# Side-chain substitutions in a minibinder against an Erythranthe guttata S-protein homolog

The starting design was a 66-residue helical minibinder, modelled with its first two helices and their connecting loop against an S-protein homolog from Erythranthe guttata. All structures and outcomes here came from computation, with no measurement of affinity.

Target sequence: MASEKRKCIITPKYTIYVANSLPSDSPQLRLHCASKDDDLGFHNLTTGQIFKWDFCNSYIQNTLFFCHLWWGSKDRAFVVFSSKHRNECFSHSCYWEADPEGILFDGVYPPQILVKYYDWKNASGI

Starting design: LSVDAIADMLKGFSLKSKKIFLENSDSLFEQFAAGMSKKERKRLKKLFKDLKETVEREEAAAKAAQ

Predicted starting complex, target first:
């Protein structure tokens, strides 16, 4: 899935970051992200590691990426990028951080002011 | 996001990506439904149901072609 430096001809290039800021003595962060045509696979991150990728925003503004994150007995699935809300990624960077309190976001990289967007959920027994 | 916008985005999903989306549908539904009216949530629920039916149909077609 890694590519050479991506070049976007007509539309802006966006970069998505998913970072592990969880305690190093707790379970590693596992993630699985996908979009309409891409399955980015499963990844395990140790504390301080970042999974990142870039893409060209869709010409017709219909790009959607979503991720599922697991932390021990907790998990959360959420949209990490939507063309309709691309303005929240001010520098064309969308930074997400897994923290014990939840999932945090900043529209710049490196992050300046993180805001909690989502709580962790207890993993379903189903 | 509006229900129509979500439908538009999902329309182009590959079978594999639709399946991944549906595996996470409860969480994603809650995220999309935040701030929606009861009427809009009903429409969103129908959209997810229709997507599931579409995936079932596409999987059956893919299996038949093997």
């Amino acid at each position: 899935m890694a590519s050479e430096k991506r070049k976007c001809i007509i539309t802006p290039k966006y970069t998505i970051y998913v970072a592990n800021s969880l305690p190093s003595d707790s379970p590693q962060l596992r993630l699985h992200c996908a979009s309409k045509d891409d399955d980015l696979g499963f990844h395990n991150l140790t504390t301080g590691q970042i999974f990142k990728w870039d893409f060209c925003n869709s010409y017709i503004q219909n790009t959607l990426f979503f991720c599922h994150l697991w932390w021990g007995s907790k998990d959360r699935a959420f949209v990490v990028f939507s063309s309709k809300h691309r303005n929240e990624c001010f520098s064309h960077s969308c930074y997400w951080e897994a923290d014990p309190e939840g999932i945090l976001f900043d529209g710049v990289y490196p992050p300046q002011i993180l805001v909690k967007y989502y709580d962790w959920k207890n993993a379903s027994g189903i | 996001l509006s229900v129509d916008a979500i439908a538009d985005m999902l329309k182009g999903f590959s079978l594999k990506s639709k399946k991944i989306f549906l595996e996470n549908s409860d969480s994603l539904f809650e995220q999309f439904a935040a701030g929606m009216s009861k009427k809009e949530r009903k429409r969103l629920k129908k959209l997810f149901k229709d997507l599931k039916e579409t995936v079932e149909r596409e999987e059956a077609a893919a299996k038949a072609a093997q």

The binder's first helix lay by target Asn62, Leu64 and Lys84, and its connecting loop met the target loop around Lys36. The second helix ran from target Asp39 across a strand surface that included His32, Phe66, His68, Phe78 and Val79. Each round altered the best design so far, called the parent sequence.

## Round 1: Position 21

When the substitution of phenylalanine 21 to methionine was introduced into the parent sequence, predicted binding declined. Binder Phe21, on the second helix, had packed against target Phe66, while the variant could not be placed reliably. A flexible chain may have been a poor replacement for a rigid aromatic ring, and Phe21 stayed.

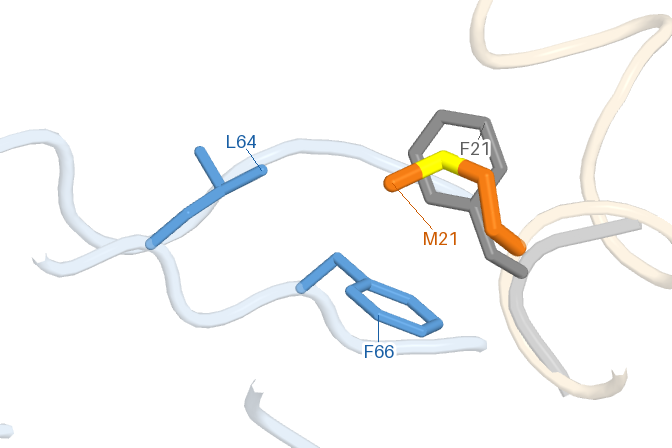
Phenylalanine 21 to methionine, overlaid on the parent's pose near target Leu64 and Phe66, with the old side chain gray, the new one orange and target residues blue. Dashes in these pictures mark polar contacts in a single prediction; some don't hold up in repeat predictions, and the text doesn't count them.

## Round 2: Positions 17, 24 and 27

Against the parent sequence, the combination of serine 17 to glutamate, asparagine 24 to tryptophan and serine 27 to glutamate likely lost on binding. Along the binder's second helix, Ser17 had hydrogen-bonded to the backbone of target Ser35 and Lys36, Asn24 had bonded to target His68, and Ser27 had rested on target Ala77. The variant's position was too uncertain to reveal new contacts, and no single substitution could be blamed. All three were dropped.

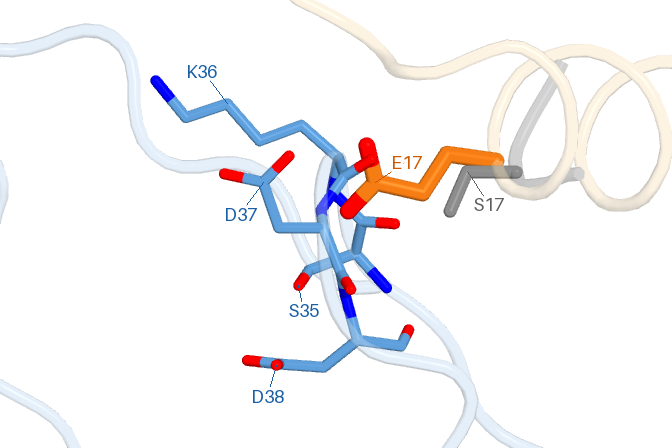
Serine 17 to glutamate, overlaid on the parent's pose beside target Ser35, Lys36, Asp37 and Asp38.

## Round 3: Position 5

When the binder took on alanine 5 to serine, its predicted engagement with the target was preserved. Ala5, on the first helix, had packed against target Lys84, which serine only grazed. Elsewhere, binder Leu28 picked up target Ala77. The added hydroxyl seemed to offer little, and the parent sequence was unchanged.

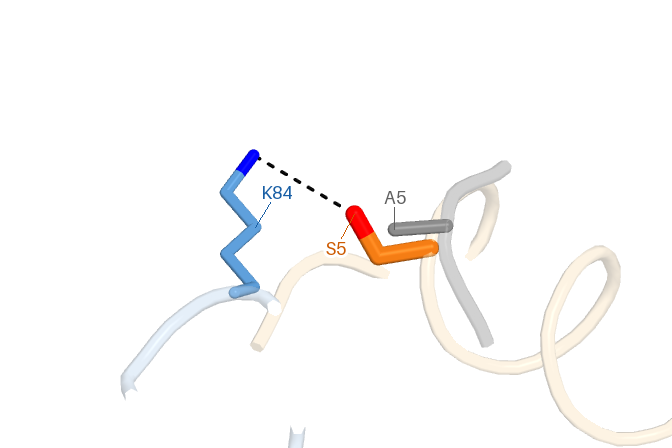
Alanine 5 to serine, beside target Lys84.

## Round 4: Positions 5, 9 and 16

With alanine 5 to aspartate, methionine 9 to histidine and lysine 16 to arginine, binding was expected to increase relative to the parent sequence. Binder Asp5 added a salt bridge to the existing packing against target Lys84. His9, also on the first helix, kept methionine's contacts with target Asn62 and Leu64 but exchanged Lys84 for Thr63. Arg16, on the second helix, maintained the salt bridge to target Asp39.

Binder Leu28 also gained target Ala77, while binder Phe13 lost target Ser35. The new charge pair may have helped, but the three effects could not be separated. All three substitutions were carried forward.

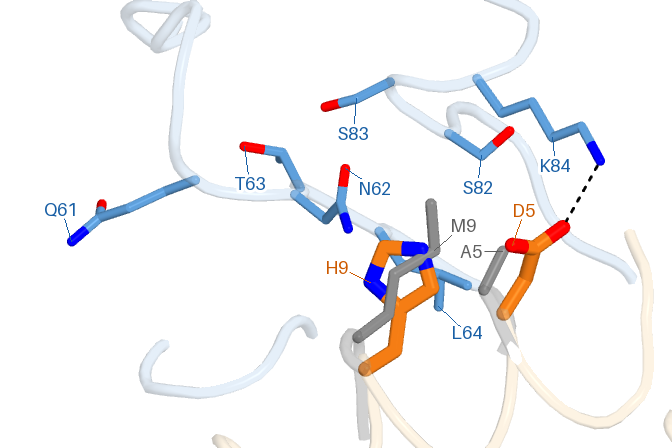
Methionine 9 to histidine and alanine 5 to aspartate, near target Asn62, Thr63, Leu64 and Lys84.

## Round 5: Position 24

On introducing asparagine 24 to tyrosine, modelled binding improved. Asparagine had hydrogen-bonded to target His68 and packed against it and Ala77. Tyrosine bonded to target His32 instead and packed against His32, Phe66, His68 and Trp70. This aromatic patch probably suited a ring that could cover more surface while still offering a polar tip. Tyr24 joined the parent sequence.

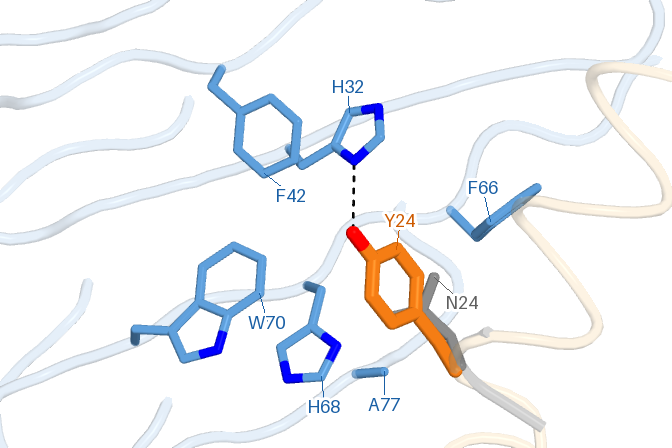
Asparagine 24 to tyrosine, among target His32, Phe66, His68 and Trp70.

## Round 6: Position 13

Compared with the parent sequence, phenylalanine 13 to tyrosine was predicted to lose on binding. In the binder's loop, Phe13 had packed against target Lys36, Leu64 and Phe66. Tyrosine kept Lys36 and Phe66, added Ser35, and traded packing on Leu64 for a hydrogen bond to its backbone. Binder Gln31 also regained a bond to the backbone of target Val79. The new bonds may not have repaid the cost of taking a hydroxyl out of water and losing nonpolar contact. Phe13 was retained.

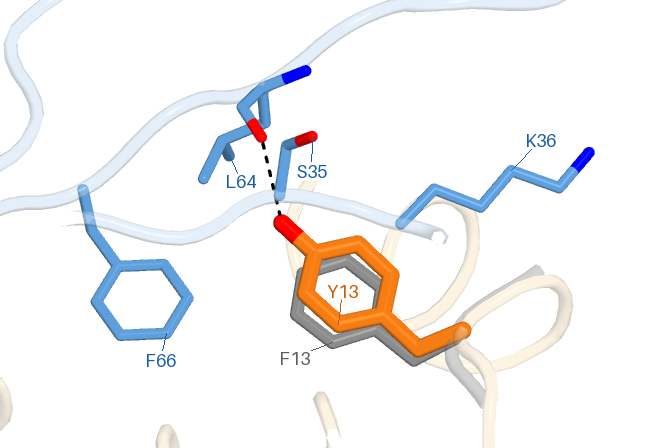
Phenylalanine 13 to tyrosine, with target Ser35, Lys36, Leu64 and Phe66.

## Round 7: Position 26

Once the binder carried aspartate 26 to lysine, its engagement with the target was likely enhanced. Asp26, on the second helix, had no consistent target contact, and lysine merely brushed target Ser124. Binder Gln31 regained its bond to the backbone of target Val79, but that had also happened in round 6. The contacts did not explain the gain. Lys26 was carried forward.

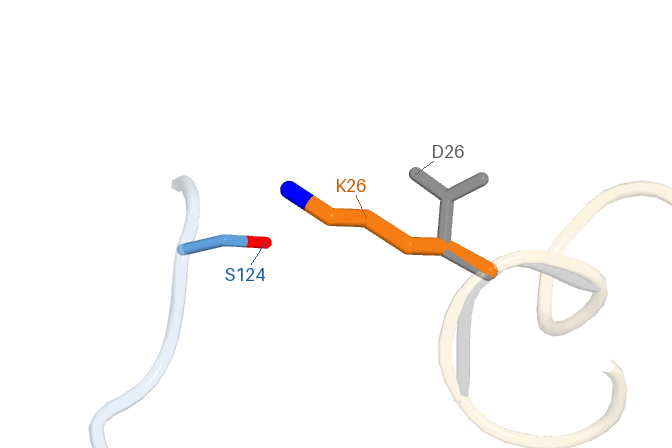
Aspartate 26 to lysine, near target Ser124.

## Round 8: Position 5

For the aspartate 5 to glutamine variant, binding was expected to stay level with the parent sequence. Both residues packed against target Lys84, and the salt bridge from round 4 was absent in this parent's model. Together with round 3, this suggested a tolerant position where negative charge was optional. Asp5 remained.

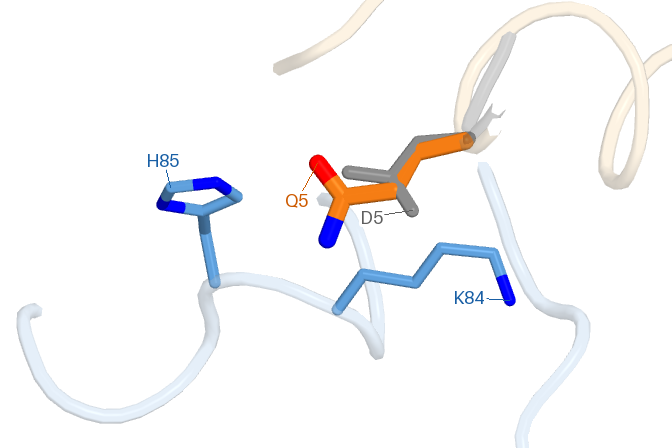
Aspartate 5 to glutamine, beside target Lys84 and His85.

## Round 9: Positions 13, 14 and 30

When phenylalanine 13 to glutamine, serine 14 to histidine and glutamate 30 to leucine entered the parent sequence together, predicted binding fell sharply. Binder Phe13 had supplied nonpolar packing, its loop neighbour Ser14 had hydrogen-bonded to the backbone of target Lys36, and Glu30, on the second helix, had only grazed target Lys121. No dependable binding arrangement emerged for the variant. Disruption of the loop was a plausible but untested cause, and the set was discarded.

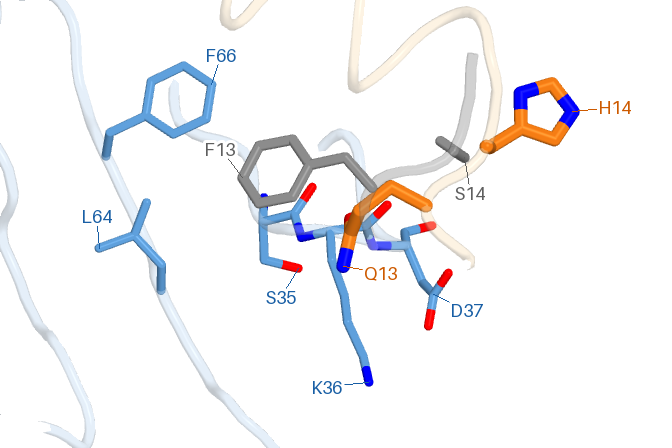
Phenylalanine 13 to glutamine and serine 14 to histidine, overlaid on the parent's pose near target Lys36, Leu64 and Phe66.

## Round 10: Position 31

Against the parent sequence, glutamine 31 to methionine likely won on binding. Gln31, on the second helix, had packed against target Phe78 and Tyr118 and hydrogen-bonded to Tyr118 and the Val79 backbone. Methionine gave up those bonds and packed against all three residues, suggesting that this largely hydrophobic patch preferred a nonpolar partner.

Contacts also shifted on the first helix: binder Asp5 replaced Asp8 in a salt bridge to target Lys84, and binder His9 lost touch with target Ser82 and Lys84. Met31 was adopted.

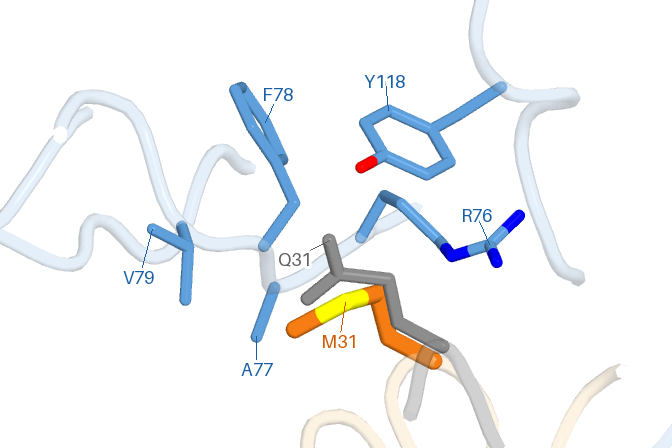
Glutamine 31 to methionine, with target Phe78, Val79 and Tyr118.

## Round 11: Position 12

With glycine 12 to alanine in the binder, modelled engagement with the target was enhanced. Glycine had lightly touched target Lys36 and Asp37, and alanine skimmed only Lys36, so contacts did not account for the result. Alanine favors helical structure more than glycine and may have steadied the end of the first helix. Ala12 entered the parent sequence.

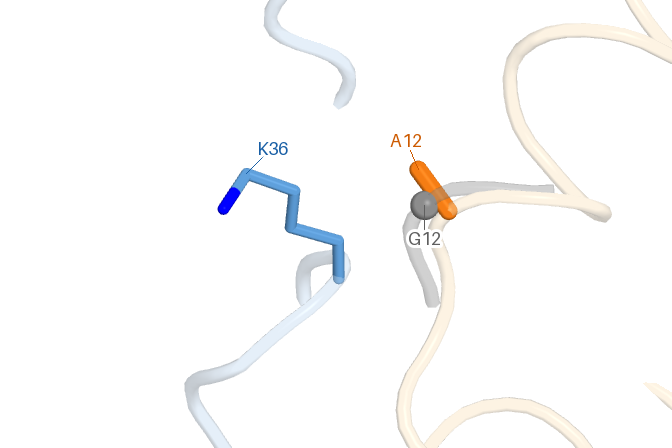
Glycine 12 to alanine, near target Lys36.

## Round 12: Position 17

Once serine 17 to lysine was considered, binding was expected to decrease relative to the parent sequence. Lysine kept serine's hydrogen bond to the backbone of target Lys36 and reached Asp39, but lost the bond to Ser35. Binder Ser14 also lost its bonds to target Lys36, and binder Ile20 lost contact with target Asp39. The longer side chain probably crowded the closely fitted loops, and Ser17 stayed.

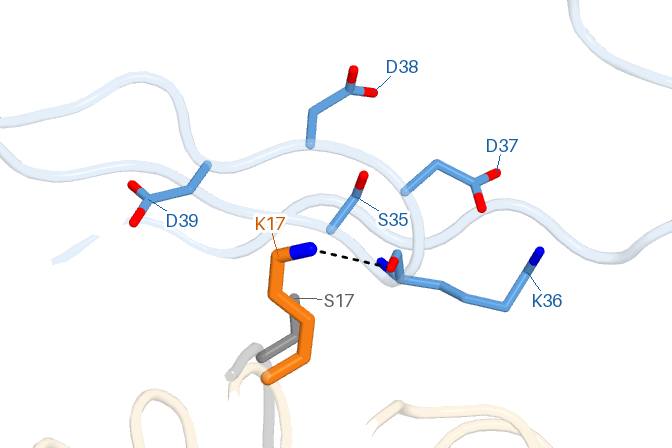
Serine 17 to lysine, beside the target loop from Ser35 to Asp39.

## Round 13: Position 30

When glutamate 30 to alanine was introduced, predicted binding held steady. Binder Glu30 had formed a salt bridge with target Lys121 in the starting design but by now scarcely reached it, and alanine made no lasting contact. This peripheral charge appeared dispensable, though the parent sequence kept it.

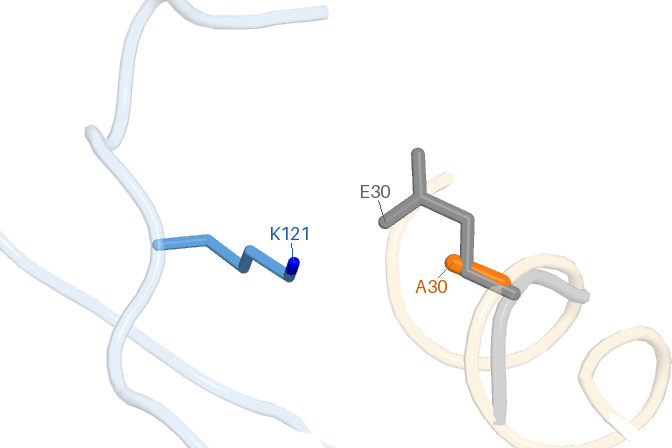
Glutamate 30 to alanine, near target Lys121.

## Round 14: Position 32

Relative to the parent sequence, phenylalanine 32 to valine likely lost on binding. Phe32, on the second helix, had packed against target Val79, whereas valine made no sustained contact. Binder Leu1 shifted from target Lys84 to Val79. Valine may have been too short for the space, and its branching near the backbone also suits helices poorly. It was not kept.

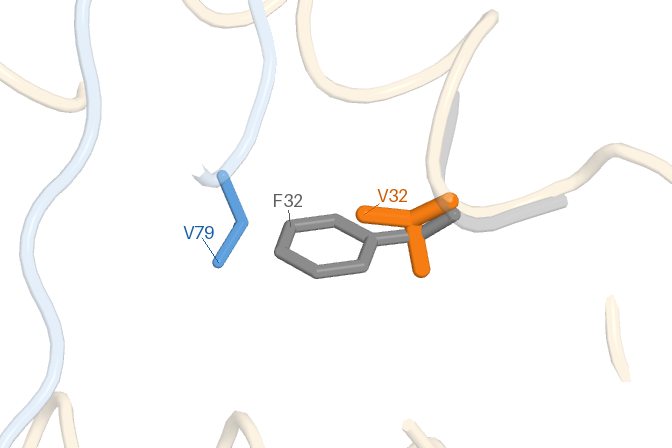
Phenylalanine 32 to valine, near target Val79.

## Round 15: Position 17

When the binder took on serine 17 to arginine, its predicted engagement was severely impaired. Arginine packed against target Ser35, Lys36 and Asp39 and kept the bond to the Ser35 backbone, but lost the one to Lys36. Binder Ser14 again lost its bonds to target Lys36, and binder Arg16 no longer packed on target Asp39, although binder Tyr24 regained target Phe66. As with lysine, bulk seemed to outweigh any attraction to the nearby target aspartates. Ser17 was retained.

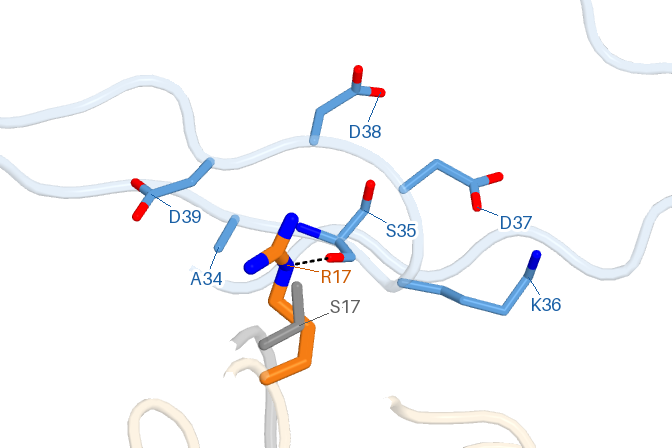
Serine 17 to arginine, alongside target Ser35, Lys36 and Asp39.

## Round 16: Position 21

For the phenylalanine 21 to leucine variant, binding was expected to drop far below that of the parent sequence. Leucine still packed against target Phe66, so the contacts alone did not explain the loss. Taken with methionine in round 1, the result suggested that the ring's size or shape mattered beyond simple hydrophobicity. Phe21 remained.

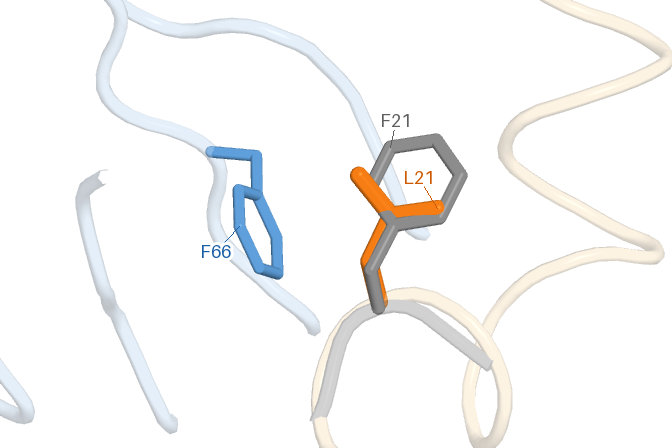
Phenylalanine 21 to leucine, beside target Phe66.

## Round 17: Position 32

When phenylalanine 32 to leucine was introduced into the parent sequence, computed binding was about the same. Leucine touched target Val79 more lightly than phenylalanine had. Being longer than valine and better suited to a helix, it may have filled the position adequately without a ring. The parent sequence kept Phe32.

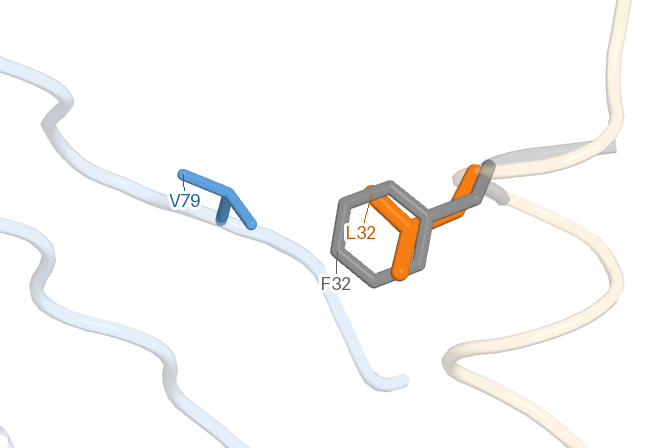
Phenylalanine 32 to leucine, beside target Val79.

## The final design and what the target favors

The best design came from round 11 and carried Asp5, His9, Ala12, Arg16, Tyr24, Lys26 and Met31. Its predicted binding was far better than that of the starting design, and its interface was modelled with confidence.

Final design: LSVDDIADHLKAFSLRSKKIFLEYSKSLFEMFAAGMSKKERKRLKKLFKDLKETVEREEAAAKAAQ

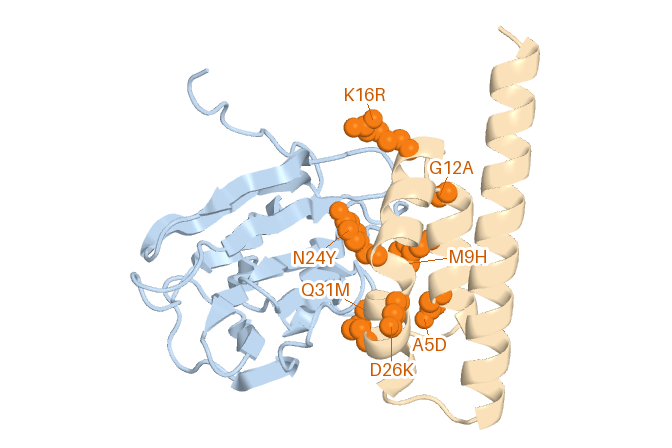
The final complex, with the target pale blue, the binder pale orange and side chains that differ from the start as orange spheres.

The predictions favored an aromatic and nonpolar centre, with binder Phe13, Ile20, Phe21 and Leu28 gathered around target Phe66, although Ile20 and Leu28 were never varied. Beside it, they favored tyrosine at binder position 24 against target His32, His68 and Trp70, and methionine at 31 against target Phe78, Val79 and Tyr118. Position 32 accepted phenylalanine or leucine.

At the target's Ser35 and Lys36 backbone, the models favored a close, hydrogen-bonded fit made by the small binder residues Ser14 and Ser17. Alanine at 12 and lysine at 26 were also preferred despite little direct contact. Binder Arg16 paired with target Asp39 and binder His9 lay along target Asn62 to Leu64, but neither was tested alone, and the charges at binder positions 5 and 30 appeared optional.

The predictions argued against long, positively charged side chains at binder position 17, removing the ring at 21, adding a hydroxyl to the ring at 13, and shortening 32 to valine.